# Reshaping an antibody interface with a YybH family protein

The antibody Fv studied here covers a largely helical surface near the N-terminus of a bacterial YybH family protein, along with neighboring loops and a short stretch of strand. Charged side chains mingle there with small hydrophobic ones.

Target sequence: MPANEPEQLHRLFEQAFNAGDLEALMELYEPDAALIPQPGVTVEGSDGIREALRWFLDRRGQISLDTTLSLRVGDLAYLSNRWTLTGGTMPDGSPAALGATTAEVARRQDDGSWLYVIDNAWGDQATA

Starting antibody: VH: QVQLQESGPGLVAPSQSLSITCTVSGFSLSDYILNWVRQPPGKGLEWLGMINYAGNTDYNSALKSRLSISKDNSKSQVFLKMNSLHTDDTARYYCARTRVASIDYWGQGTTLTVSS VL: DIVLTQSPASLSASVGETVTITCRASGNIKYSLAWYQQKQGKSPQLLVYSADSLLDGVPSRFSGSGSGTQYSLKINSLQPEDFGSYYCQHNYNRKFTFGGGTKLEIK

Predicted complex (target, then binder):
């Protein structure tokens, strides 16, 4: 179920996340993509991304992604969304209330679909 | 070649329990959500519940007290148990795989008749 | 829980006509809606995911639309093979819910 436009990645991500569907989330990333799941931390490749996404899914919350920027140049797109995660629990049992604005790069594949290459989930929060 | 095959008892008396097995191939249960859905004769689809990649379950709220879903990843099997059967539970029972918030593969289903 | 109200429950149409089936959610499901076709005696088959995205191999005469709480499946230029039942479904809150179904009969 591919993204046919770059900004569809945000809709598909939100849907897969709220369904608890880890494999669907993984399909939105290139095998060698990078994800920044928290300020100052980069994970690379499918195994690292899978573990990071699993942590977010284990909060059992609802995520909302609102696209704030979609800029396509050829086979590359720069994307940004404002996301919020609510209704779940942090590992210490407290209510989960997380959110940021992303900075993302997507690339068009040979079949015309789009995948994440870089997903900085904390794009409006400078690393320390 | 994704395949799902349901196997169940066919005929069960009221007040008894149902146990149905879904055997899957072409994908790993550790990576996907599996659903149980039923359809009474001539009626619509009713979602029963699901089990996710980590073994966590969610159930139809109206039926939760009677349902149990489990799986065995090494055997590629998902199990549905339903207690305290009524004649209203007569239906075709499907197992089905979720992908991107949608069910992309369905089994052929197995018919359960609950009759006294 | 978010419930889906699907309408009409049944309809008849002639080959070549255009029909629209609607699905209303009791709360905002943000495009998390799928449409299924079920032919007599067969398992359901996915037609549309993410409200408006056609699954590969589904004829282009099918289209999904909508947002928020209101969604539609449109079938242009009905063909004899389009006879059957249609269901909407959401899973926005990790619980999958189906609409009541629409039976489409071809005159």
């Amino acid at each position: 179920m591919p993204a046919n436009e770059p900004e569809q990645l945000h809709r598909l991500f939100e849907q897969a996340f709220n369904a608890g569907d880890l494999e669907a989330l993984m399909e939105l990333y290139e095998p060698d993509a990078a994800l920044i799941p928290q300020p100052g931390v980069t994970v690379e490749g499918s195994d690292g991304i899978r573990e990071a996404l699993r942590w977010f899914l284990d909060r059992r919350g609802q995520i909302s992604l609102d696209t704030t920027l979609s800029l396509r140049v050829g086979d590359l797109a720069y994307l940004s969304n404002r996301w919020t995660l609510t209704g779940g629990t942090m590992p210490d049992g407290s209510p989960a209330a997380l959110g940021a604005t992303t900075a993302e790069v997507a690339r068009r594949q040979d079949d015309g679909s789009w995948l994440y290459v870089i997903d900085n989930a904390w794009g409006d929060q400078a690393t320390a | 070649q994704v395949q799902l095959q349901e196997s169940g008892p066919g005929l069960v008396a009221p007040s008894q329990s149902l146990s149905i097995t879904c055997t899957v191939s072409g994908f790993s249960l550790s990576d996907y959500i599996l659903n149980w859905v039923r359809q009474p004769p001539g009626k619509g689809l009713e979602w029963l519940g699901m089990i996710n990649y980590a073994g966590n379950t969610d159930y139809n709220s109206a039926l939760k007290s009677r349902l149990s879903i489990s799986k065995d990843n090494s055997k590629s099997q998902v199990f549905l148990k339903m207690n305290s059967l009524h004649t209203d539970d007569t239906a075709r029972y499907y197992c089905a795989r979720t992908r991107v918030a949608s069910i992309d593969y369905w089994g052929q289903g197995t018919t359960l008749t609950v009759s006294s | 829980d978010i419930v889906l109200t699907q309408s009409p429950a049944s309809l008849s149409a002639s080959v070549g006509e255009t029909v629209t089936i609607t699905c209303r959610a009791s709360g905002n499901i943000k495009y998390s809606l799928a449409w299924y076709q079920q032919k007599q005696g067969k398992s359901p088959q996915l037609l549309v995911y993410s409200a408006d995205s056609l699954l590969d191999g589904v004829p282009s005469r099918f289209s999904g639309s909508g947002s928020g709480t209101q969604y539609s499946l449109k079938i242009n230029s009905l063909q004899p093979e389009d006879f059957g039942s249609y269901y909407c479904q959401h899973n926005y809150n990790r619980k999958f819910t189906f609409g009541g179904g629409t039976k489409l009969e071809i005159k």

All structures and effects here come from computer prediction, with no laboratory measurement. Numbering is sequential along each chain. Each candidate is built on, and compared with, the best design so far, called the reference.

## 1. Light-chain N93T and R94P

Benchmarked against the reference, the light-chain N93T and R94P candidate ranks lower for predicted binding. In CDR-L3, Asn93 grazes target Asn18 and Gln62, while Arg94 rests on target Ala19, near the like-charged Arg60. The candidate cannot be placed reliably, and neither replacement can be blamed individually.

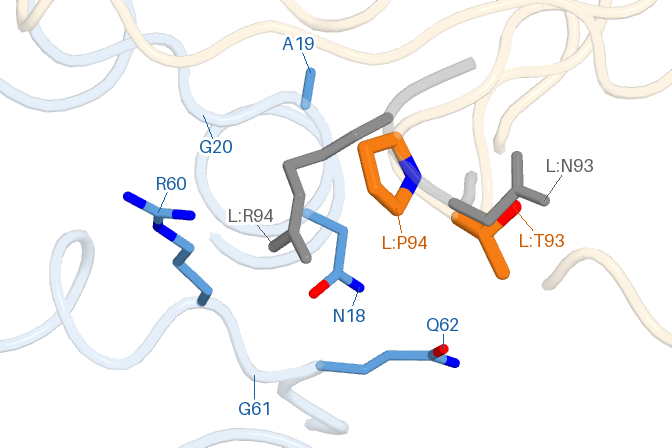
Light-chain N93T and R94P near target Asn18, Ala19 and Arg60, with old side chains gray, new ones orange and target residues blue. Throughout, dashed lines are the polar contacts of just the one model drawn; the text goes by what most predictions agree on, which may be fewer bonds.

## 2. Heavy-chain R99H

Modeling suggests that heavy-chain R99H brings a large gain in affinity. In CDR-H3, Arg99 forms a salt bridge with target Glu27. Histidine hydrogen-bonds to that glutamate and packs against both it and target Met1, so a compact polar ring seems to fit better than a long charged chain. This becomes the reference.

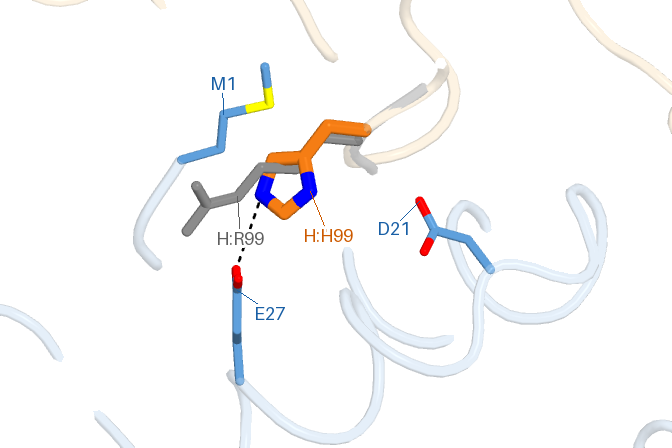
Heavy-chain R99H with target Met1 and Glu27.

## 3. Light-chain Y49V

Light-chain Y49V sharply weakens predicted affinity. The framework residue Tyr49 lies against target Met1, and with valine no dependable binding arrangement emerges. The short side chain probably cannot replace the ring's broad packing surface.

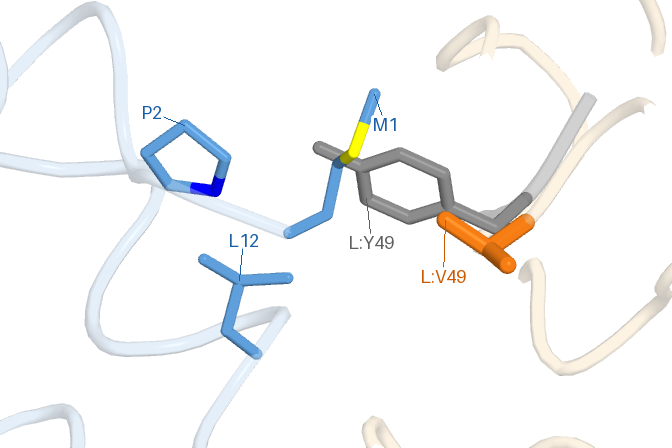
Light-chain Y49V with target Met1, Pro2 and Leu12.

## 4. Heavy-chain D31R

Against the reference, heavy-chain D31R ranks higher for predicted binding. In CDR-H1, Asp31 presses against target Glu23, bringing negative charges together. Arginine keeps the packing and removes that repulsion, which apparently outweighs its own proximity to the positive target Arg50. The replacement carries forward.

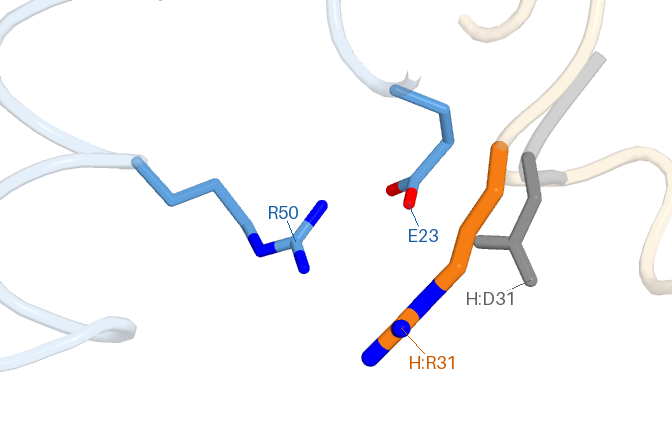
Heavy-chain D31R with target Glu23 and Arg50.

## 5. Light-chain R94Q

With light-chain R94Q, the antibody loses modeled affinity. Glutamine packs on target Asn18 and Ala19 but lacks arginine's hydrogen bond to the backbone of target Phe17. Other contacts disappear too, including heavy-chain Asp58's salt bridge with target Arg60, so the cost may extend beyond this loop.

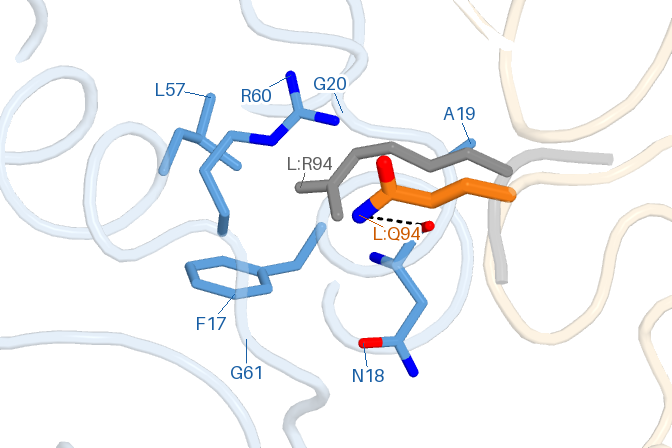
Light-chain R94Q with target Phe17, Asn18 and Ala19.

## 6. Light-chain S32Y

Light-chain S32Y leaves predicted affinity about as it is. In CDR-L1, Ser32 touches target Gln15; tyrosine keeps that contact and adds hydrogen bonds to target Glu14 and Asn18. Neighboring contacts rearrange, however, and light-chain Tyr31, Ser50 and Arg94 give up hydrogen bonds. Gains and losses seem to cancel, and serine stays.

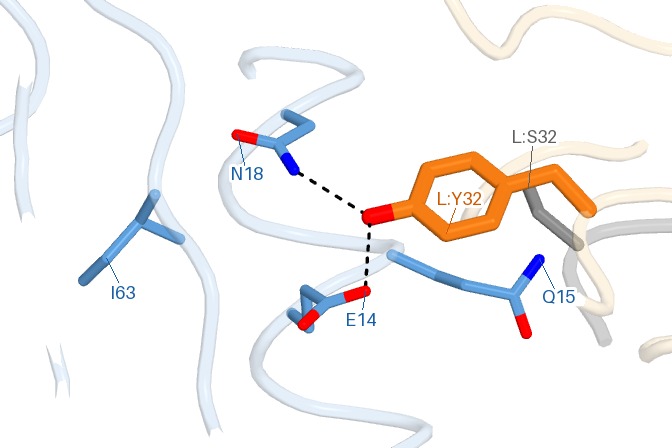
Light-chain S32Y with target Glu14, Gln15 and Asn18.

## 7. Light-chain S32W

Compared with the reference, light-chain S32W ranks far lower for predicted binding. Serine's contact with target Gln15 gives way to a complex that cannot be modeled with confidence. Since tyrosine is tolerated, tryptophan's wider double ring may exceed the available space.

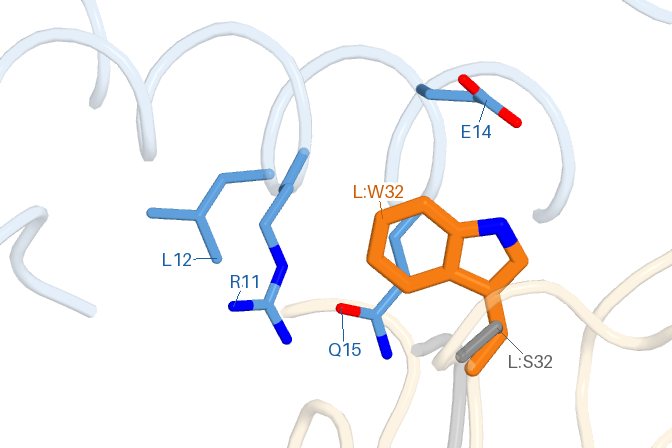
Light-chain S32W with target Glu14 and Gln15.

## 8. Light-chain S50M and R94H

Modeling suggests a large affinity loss upon light-chain S50M and R94H. In CDR-L2, Ser50 hydrogen-bonds to target Arg11 and Gln15, while Arg94 engages target Phe17 and Ala19. The candidate's placement is uncertain. Both replacements could disrupt polar contacts, but their effects cannot be separated.

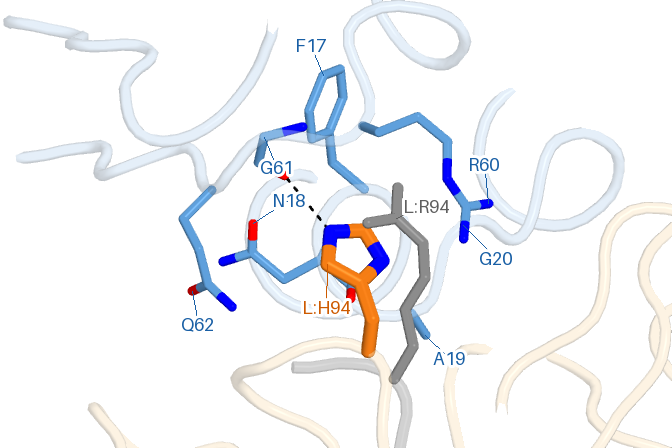
Light-chain R94H with target Phe17 and Ala19.

## 9. Light-chain S50A

Light-chain S50A weakens predicted affinity. Alanine only brushes target Arg11, Leu12 and Gln15, without serine's hydrogen bonds, and light-chain Tyr49 loses its bond to the target Pro2 backbone. Because alanine is essentially serine without the hydroxyl, that group probably matters here.

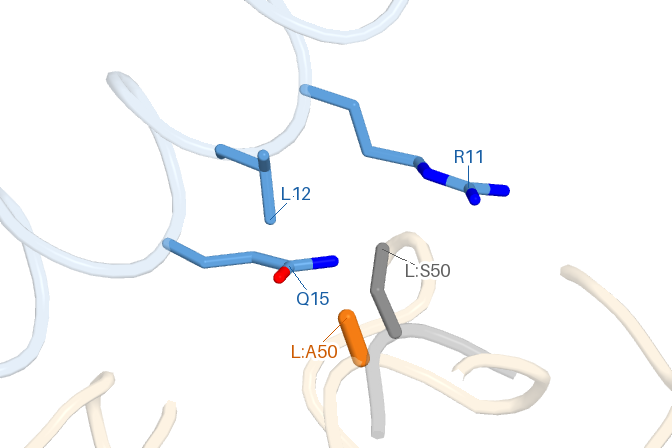
Light-chain S50A with target Arg11, Leu12 and Gln15.

## 10. Light-chain R94L

Benchmarked against the reference, light-chain R94L ranks far lower for predicted binding, and no reliable complex emerges. Leucine might cover target Ala19, but its side chain cannot hydrogen-bond to the target Phe17 backbone. With glutamine also falling short, arginine's reach and polar tip may both count.

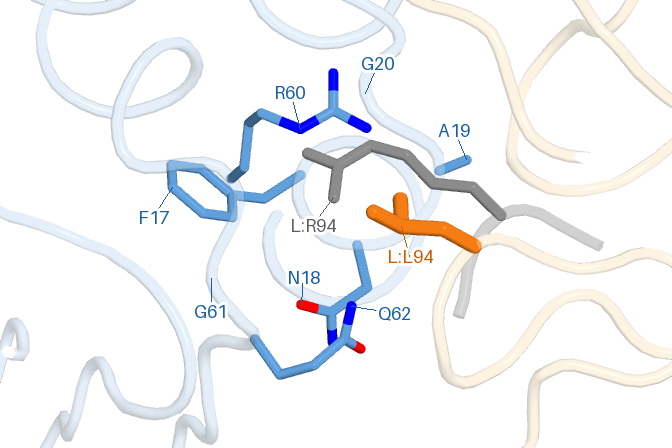
Light-chain R94L with target Phe17 and Ala19.

## 11. Heavy-chain Y32F

With heavy-chain Y32F, the antibody roughly retains its modeled affinity. In CDR-H1, Tyr32 leans on target Glu23, whereas phenylalanine makes no persistent target contact. That packing and the hydroxyl seem to contribute little. The reference keeps tyrosine.

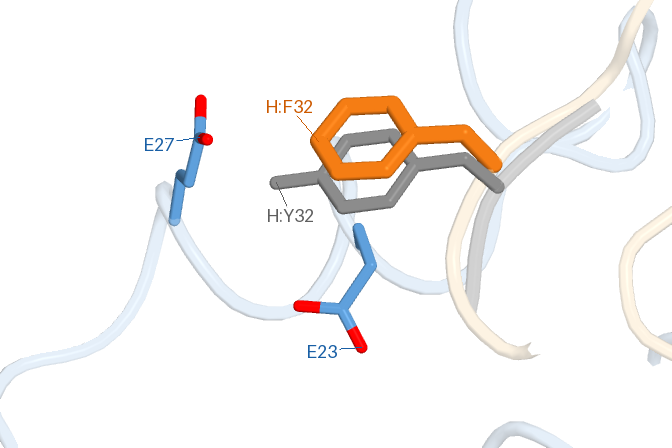
Heavy-chain Y32F with target Glu23 and Glu27.

## 12. Light-chain K30N

Light-chain K30N greatly weakens predicted affinity. In CDR-L1, Lys30 forms salt bridges with target Glu14 and Asp66 and hydrogen-bonds to target Ser64. With the shorter, neutral asparagine, the antibody docks differently, and this position meets target Pro39 instead. Lysine's charge likely helps anchor the original orientation.

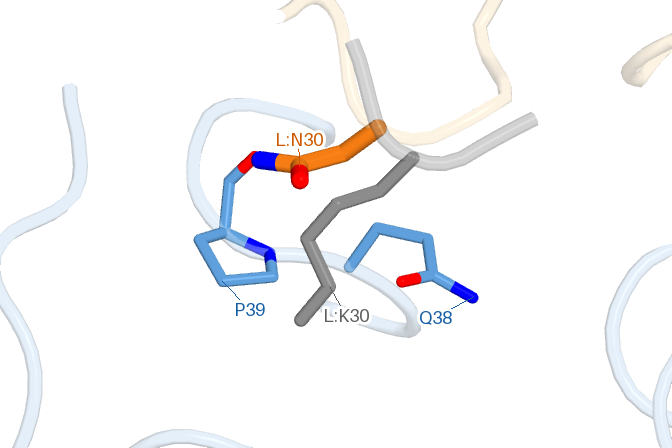
Light-chain K30N near target Gln38 and Pro39, with the old antibody laid onto the new pose.

## 13. Light-chain S32V and N91F

Against the reference, light-chain S32V with N91F ranks higher for predicted binding. Valine keeps serine's packing on target Gln15, while in CDR-L3 phenylalanine settles against target Ala19, which asparagine scarcely reaches. Added hydrophobic contact may outweigh some lost heavy-chain packing, though neither replacement can be credited alone. Both carry forward.

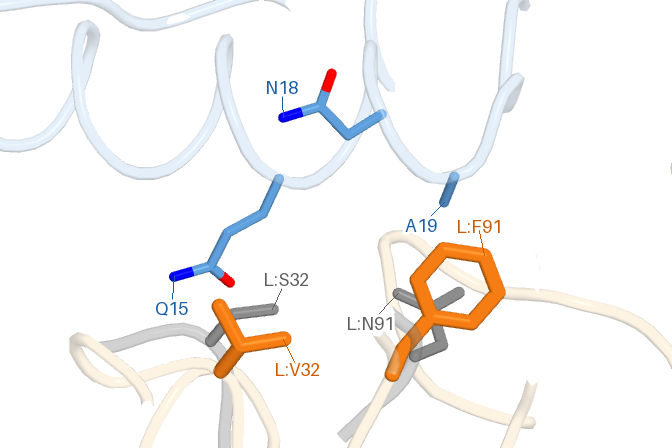
Light-chain S32V and N91F with target Gln15, Asn18 and Ala19.

## 14. Light-chain Y31F

Modeling suggests that affinity holds about steady upon light-chain Y31F. Both CDR-L1 rings pack against target Arg11, and the phenylalanine variant adds a hydrogen bond from its backbone to target Gln15. The hydroxyl appears dispensable, but without a gain, tyrosine remains.

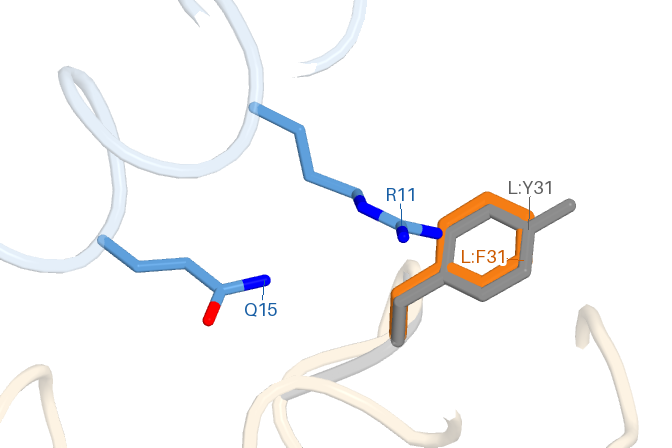
Light-chain Y31F with target Arg11 and Gln15.

## 15. Light-chain S50R

Light-chain S50R sharply weakens predicted affinity. Ser50 hydrogen-bonds to target Gln15 in the reference, whereas the candidate finds no convincing placement. Arginine may crowd the site and repel target Arg11. Together with the alanine result, this suggests a need for something both small and polar.

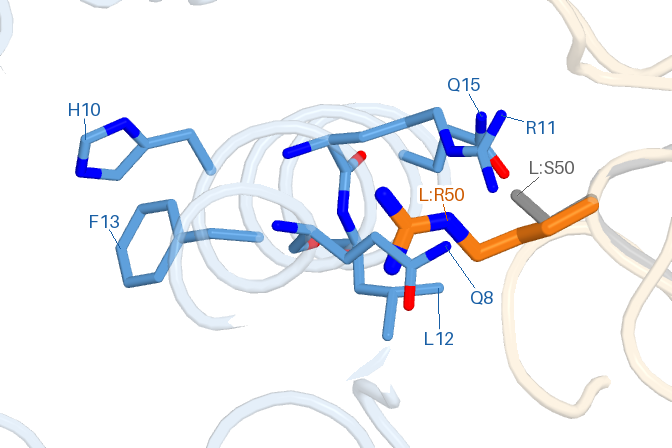
Light-chain S50R near target Arg11, Leu12 and Gln15, with the variant laid onto the earlier design's pose.

## 16. Heavy-chain V100A

Compared with the reference, heavy-chain V100A ranks higher for predicted binding. In CDR-H3, alanine gives up valine's contact with target Gln15 but still packs on target Ala16 and hydrogen-bonds through its backbone to target Asp21. Heavy-chain Arg31 gains a salt bridge with target Glu23, and heavy-chain His99 regains target Met1, although heavy-chain Tyr53 loses packing. The smaller side chain may let the antibody seat better, and it is kept.

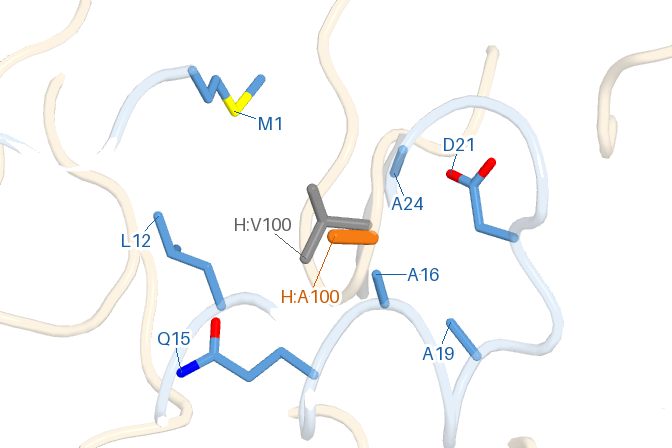
Heavy-chain V100A with target Gln15, Ala16 and Asp21.

## The resulting design

The best design combines heavy-chain D31R, R99H and V100A with light-chain S32V and N91F. Its interface is modeled with confidence, and its predicted binding ranks far above the starting antibody's.

Final antibody: VH: QVQLQESGPGLVAPSQSLSITCTVSGFSLSRYILNWVRQPPGKGLEWLGMINYAGNTDYNSALKSRLSISKDNSKSQVFLKMNSLHTDDTARYYCARTHAASIDYWGQGTTLTVSS VL: DIVLTQSPASLSASVGETVTITCRASGNIKYVLAWYQQKQGKSPQLLVYSADSLLDGVPSRFSGSGSGTQYSLKINSLQPEDFGSYYCQHFYNRKFTFGGGTKLEIK

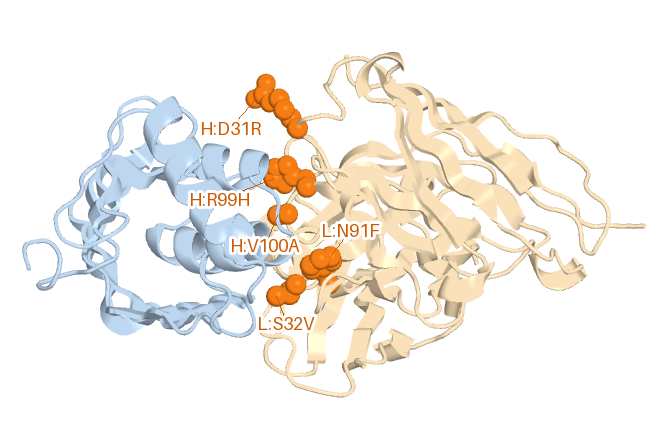
The whole final complex, with the target pale blue, the antibody pale orange and side chains that differ from the start as orange spheres.

## What this target wants

On the heavy chain, the predictions favor histidine at position 99 against target Met1 and Glu27, small alanine at 100 beside target Ala16 and Asp21, and arginine rather than aspartate at 31, facing target Glu23.

On the light chain, they favor Lys30's positive charge between target Glu14 and Asp66, Tyr49's ring against the target's N-terminus, and Ser50's small hydroxyl side chain at target Gln15. Val32 and Phe91 are favored as a pair, covering target Gln15 and Ala19. Light-chain Arg94 is worth keeping, since every candidate replacing it fares worse, although its lack of a clear contact in the final model leaves the reason uncertain.

The tyrosine hydroxyls at heavy-chain 32 and light-chain 31 appear optional. On the light chain, the predictions argue against neutralizing position 30, putting tryptophan at 32, shrinking 49, or giving 50 a bulky or nonpolar side chain.